Side-chain swaps in a minibinder against a DUF7718 protein

The target is a DUF7718 domain-containing protein from Halobacteria. Its site spans strands, helices and loops, mixing hydrophobic side chains with charged ones.

Target sequence: MHKLRTLSLPTYRGREFFFTVFVEPDPTPFESFSVPADADQWGMSIHFQPDDPYESHVEVARIDTSHGEPHFDHLYASTQRKEWLGHEYTFDDARQRLLSNWRAYADQFSERDAGEF

Starting minibinder, 94 residues: SIYDVRLTYPQAKFLLVGVVELVLGKKNGEKMEEFLDKNAKSLRIDPDDTIGGITYKDVKKAMLRFMKEEKVSKENQDMILKGLVNIFRELEAQ

Modelled complex:
């Protein structure tokens, strides 16, 4: 999937957090301000920049449709379990879930790694 | 410079609605669309602009008025405004 948009979230626990949306197929830049109504697939991720700016961003939570049905990858959890959300789970449901809960995901991620932010 | 980016009205509307929808959800994106349909002229934004006269300053002004009328939280305002700057930086780079 192709990156559509990244939003900066508030600094939390000393880290910069981000919310990124992905779509398939790749939209044109001027057509990419929101998820196209005809997008085949979508995804979204909460992630942060490590202390080393040359390291890749770390994902703490991800929801996407890449396996044919919406699913939530609980990457912040020690088990890193996959939750199947059902075919009717919408982009807006996913957006609201991640944007409402990302601090809780960050807290659990930090506790898993003994405060390793 | 982001101040050199010029948009048509359809582009500016799509941008404004899209940023609101992403941060505040689909219902609020619909409110932004209705807001622009009613208020473009009072914001001095030409709703018939197909040649690209709409600037970052015009878009920011429209967004600030919308967020004031809808009483958008400070945290969400900051996310929306940072989103606008980032989009204009991407458009500038093209």

The binder faces this site mainly with helices 1 and 4. All structures and effects described here come from computation, with none measured by experiment. Each design makes swaps in the reference, the best binder so far, and is compared with it.

The first design pairs L7→F, in a binder loop against target F30, with L22→Y, on helix 1 against target R5, L7 and F19. It is predicted to diminish binding greatly, and no reliable complex emerges. Either ring may be too bulky.

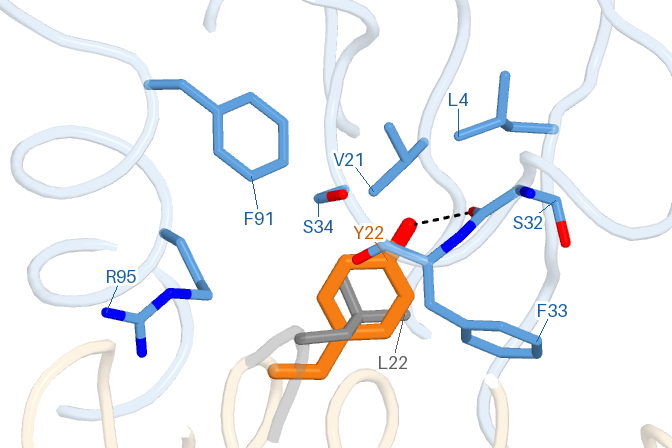
Binder L22→Y near target V21, F33 and F91, with the old side chain gray, the new one orange and target residues blue. Only one of the repeated predictions is pictured each time, with dashes for its possible hydrogen bonds; the text counts only contacts that most of the models share.

Q11→D alters a residue resting on target F30, while I87→T alters one against target R5 and F33. The pair is expected to reduce affinity. The binder's placement becomes uncertain, perhaps because shorter, more polar side chains cover the rings poorly.

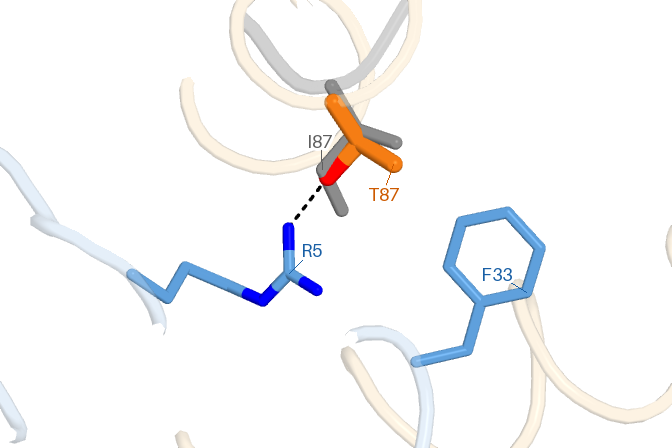
Binder I87→T beside target R5 and F33.

E75→P replaces a helix 4 glutamate that touches target P10 and forms a salt bridge with target R103. Predicted binding diminishes sharply, with no dependable pose. Proline cannot keep the bridge and, lacking a backbone NH, may also disturb the helix.

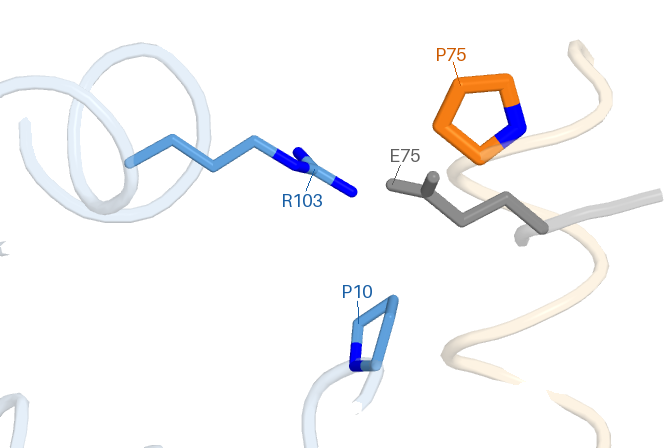
Binder E75→P beside target P10 and R103.

Farther along that helix, E90→Y replaces a salt-bridge partner of target R5. This is expected to reduce affinity. The complex is uncertain, but loss of the charge pair is a plausible cause.

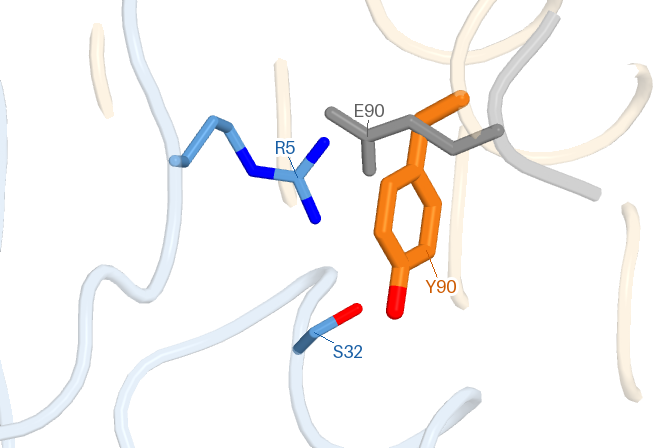
Binder E90→Y near target R5 and S32.

F14→I exchanges a helix 1 ring lying against target F30, E31 and F33. The swap is predicted to boost binding, and this design becomes the reference. Isoleucine contacts target F33, while binder L22 gains target F91, suggesting that a smaller side chain lets the helix settle better.

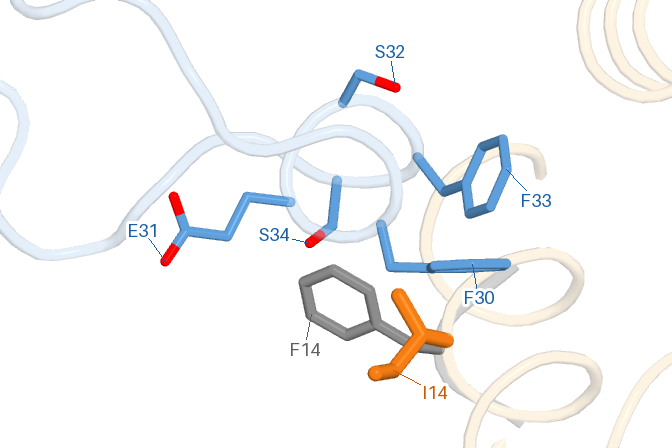
Binder F14→I beside target F30, E31 and F33.

I14→T changes that contact with target F33 again, alongside L24→F and Q94→R, whose original residues graze target R95 and P29, respectively. Affinity is expected to fall steeply, and the binder finds no clear placement. A hydroxyl may suit the aromatic patch poorly, though any of the swaps could be responsible.

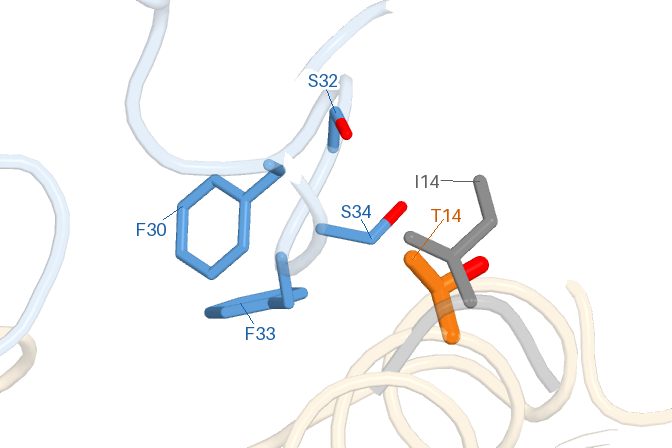
Binder I14→T near target F30 and F33.

On helix 4, M79→I replaces a methionine touching target L9. It is expected to enhance affinity and is carried forward. Isoleucine meets target L7 and P10 instead, where its compact, branched shape may fit better than a flexible chain.

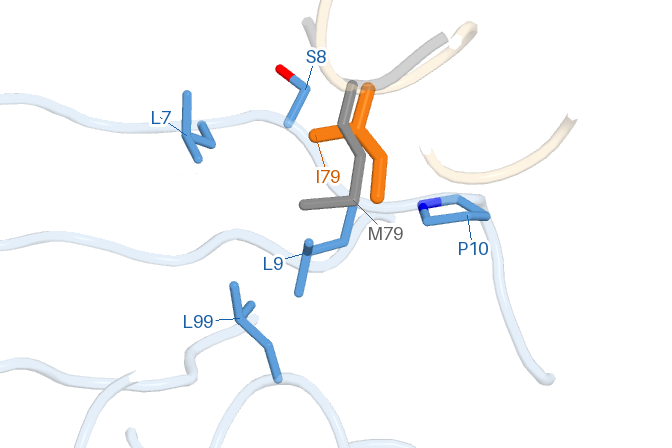
Binder M79→I among target L7, L9 and P10.

The next design combines L15→I, at a contact with target F33, with G83→E and Q94→M, at positions lacking steady contacts. A large boost in predicted binding makes it the reference. Binder I15 reaches both target F30 and F33, and binder L91 gains target F33. Binder E83 forms a salt bridge with target R5 and lies against target L7, while binder M94 brushes target P29. Charge pairing and fuller hydrophobic coverage may both contribute.

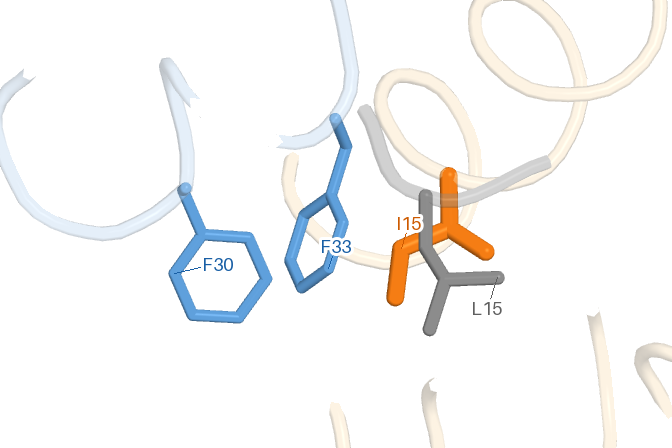
Binder L15→I beside target F30 and F33.

M94→Q restores the original terminal residue in place of the methionine brushing target P29. The reversal is expected to reduce affinity, so methionine stays. Glutamine has no stable partner, and binder L91 loses target F33. This isolates a contribution from methionine, which may help seat the end of helix 4.

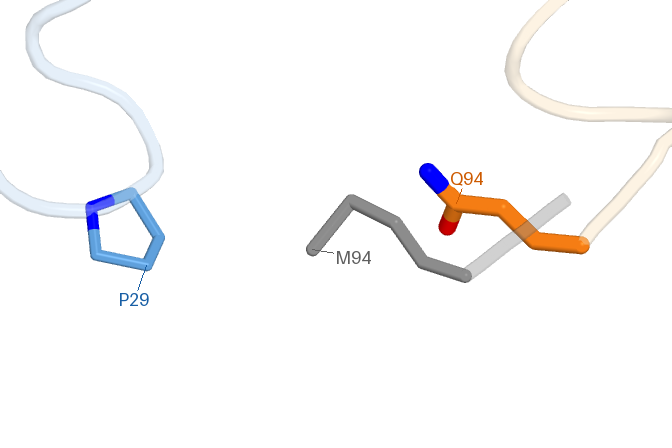
Binder M94→Q near target P29.

L22→V shortens a side chain against target R5 and L7, while E83→R reverses the charge of one contacting the same pair. Together they are predicted to diminish binding severely, leaving no trustworthy pose. Valine may fall short of the strand, and arginine probably repels target R5.

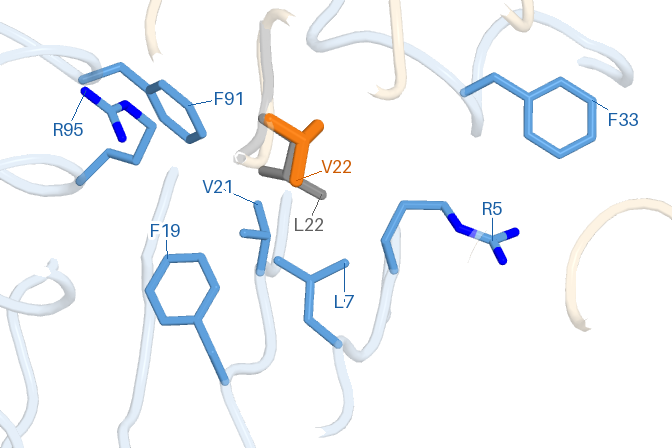
Binder L22→V, laid onto the earlier design's pose, near target R5, L7 and F91.

Binder V23 touches target L7 and makes a backbone hydrogen bond to target R95. V23→D comes with G25→Q, at a loop glycine skimming target D92 and R95, and N86→T, at a position without steady contact. Expected affinity is greatly reduced, and the complex cannot be placed reliably. Burying a carboxylate against leucine or restricting the loop could each be costly.

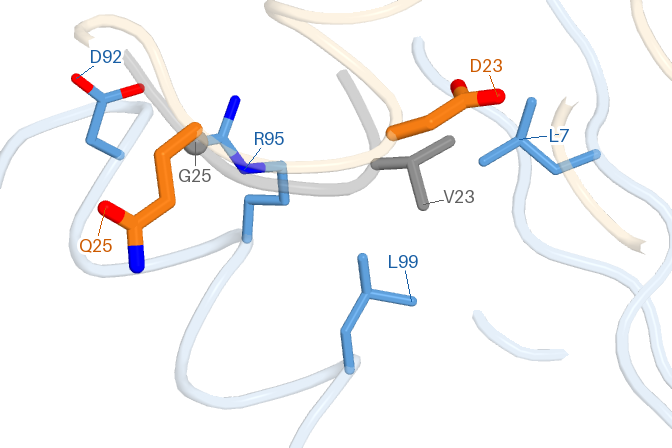
Binder V23→D and G25→Q near target L7, D92 and R95.

Q11→V puts a small hydrophobic residue where glutamine meets target F30. The swap is predicted to diminish binding. Valine keeps that contact, but binder I15 loses target F30 and binder L91 loses target F33. Glutamine's length, which aspartate also lacks, may support the surrounding packing.

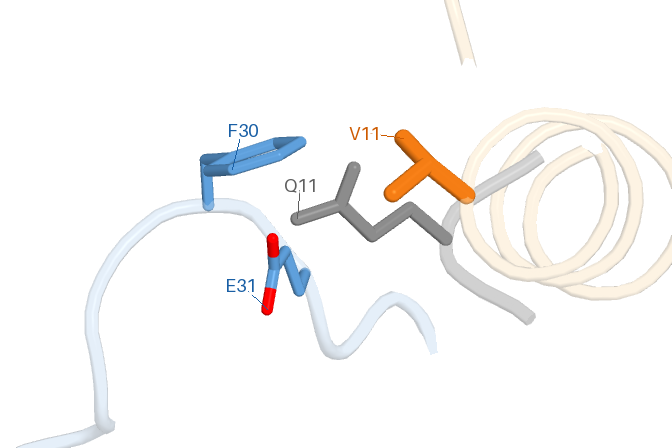
Binder Q11→V beside target F30 and E31.

K13→V on helix 1 and N86→Q on helix 4 change residues with no consistent target contact. The pair is expected to enhance affinity, and both enter the reference. Valine makes no steady contact either, glutamine only grazes target R5, and binder I79 loses target P10. These contacts do not explain the gain.

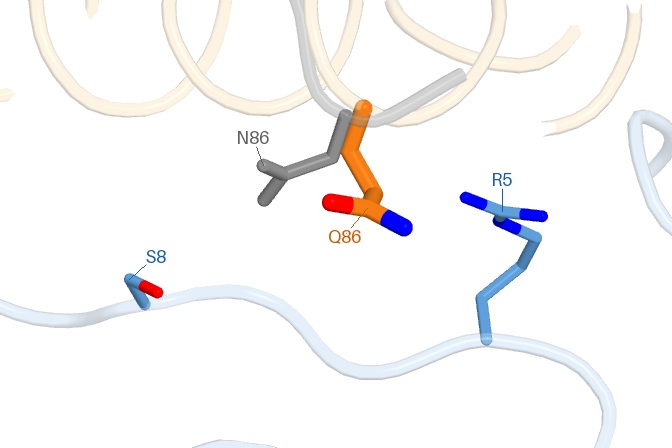
Binder N86→Q near target R5 and S8.

Three swaps on helix 4 follow: E75→L at the salt bridge to target R103, K82→Q at a light contact with target S8, and I87→L against target R5 and F33. Predicted binding is much diminished. The bridge disappears, although these positions keep their other partners. Elsewhere, binder E21, K26 and L91 lose packing against target V35, D92 and F33, respectively. As with proline at binder position 75, the missing charge is a likely factor, but it is not isolated.

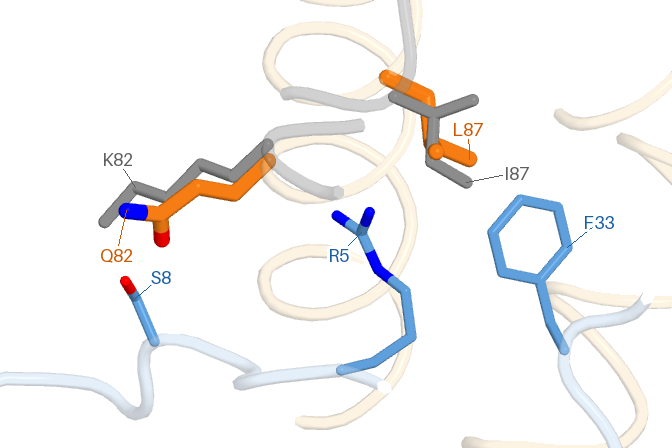
Binder I87→L and K82→Q near target R5, S8 and F33.

G18→Y adds a ring where helix 1 skims target F33, S34 and V35, and E90→L replaces a glutamate paired with target R5. The design is expected to reduce affinity. Tyrosine packs against all three neighbors and hydrogen-bonds to target R5, but the salt bridge is gone. Binder I15 also loses both target phenylalanines, and binder L91 loses target F30. The new contacts apparently do not repay these losses.

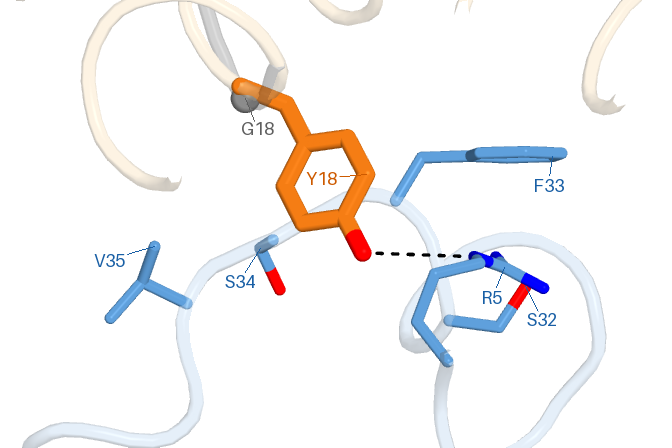
Binder G18→Y among target R5, F33, S34 and V35.

G18→Y is next combined with I15→T, at a contact with target F30 and F33, and L22→R, amid target R5, L7, V35 and F91. Modelled binding diminishes drastically, and no convincing pose remains. The likely costs are lost hydrophobic packing and a positive charge beside target R5.

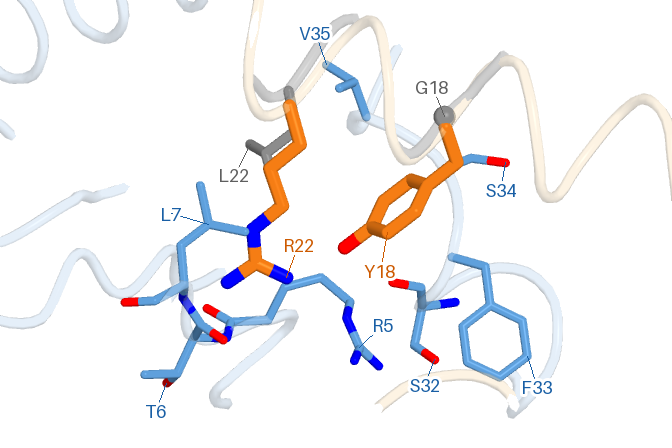
Binder L22→R and G18→Y, laid onto the earlier design's pose, near target R5, L7, F33 and V35.

V19→T introduces a hydroxyl at a helix 1 position in faint contact with target F33. Expected affinity is essentially unchanged, and the reference keeps valine. Threonine makes the same light contact, probably because the two are so similar in shape.

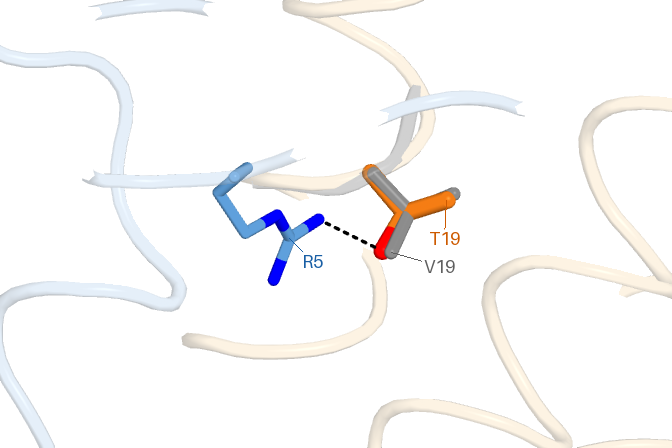
Binder V19→T near target R5.

G25→D changes the loop glycine near target D92 and R95, while I79→V trims a side chain against target L7. This design is predicted to diminish binding greatly. Valine retains its partner, but the loop contacts shift. Binder L24 takes over from binder V23 in the backbone hydrogen bond to target R95, and binder K26 loses both its hydrogen bond and its packing with target D92. Aspartate may repel that acidic residue or strain the turn, though the smaller valine could also matter.

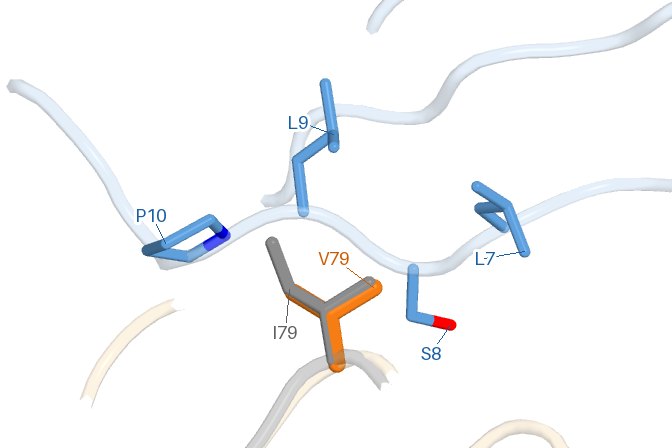
Binder I79→V near target L7, L9 and P10.

L24→D places an acid where a helix 1 leucine grazes target R95. It is expected to reduce affinity. Aspartate also only grazes the arginine and forms no salt bridge, so the contacts leave the loss unexplained.

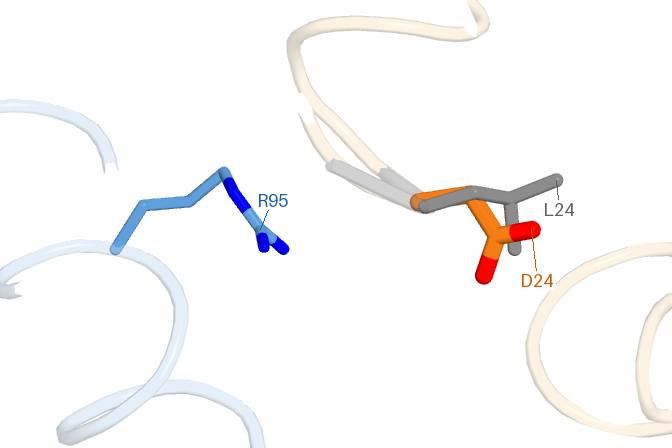
Binder L24→D beside target R95.

The best design overall carries K13→V, F14→I, L15→I, M79→I, G83→E, N86→Q and Q94→M. Its interface is modelled with confidence, and together the swaps are expected to enhance affinity greatly over the start.

Final sequence: SIYDVRLTYPQAVIILVGVVELVLGKKNGEKMEEFLDKNAKSLRIDPDDTIGGITYKDVKKAMLRFMKEEKVSKENQDIILKELVQIFRELEAM

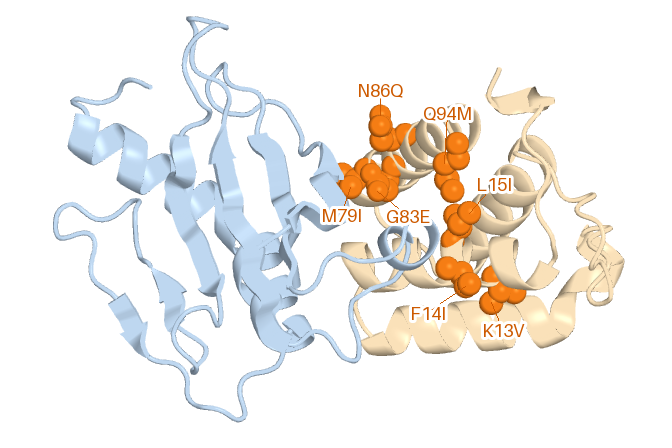
The whole final complex, with the target pale blue, the binder pale orange and side chains that differ from the start as orange spheres.

Against this target, the predictions favor well-fitted aliphatic side chains bordered by acids. Binder I14, I15, I87 and L91 cover the target's F30 and F33 patch, flanked by binder Q11 and M94. Binder L22, V23 and I79 cover target L7. Glutamates at binder positions 83 and 90 pair with target R5, and another at 75 pairs with target R103. The turn around binder G25 supplies backbone hydrogen bonds to target D92 and R95.

The predictions disfavor designs that remove those glutamates, put polar or charged groups into the hydrophobic contacts, bring positive charge toward target R5, or replace binder L22 or G25, although much of that evidence comes from combined swaps. They favor fit over bulk, as at binder position 14, where isoleucine outranks phenylalanine.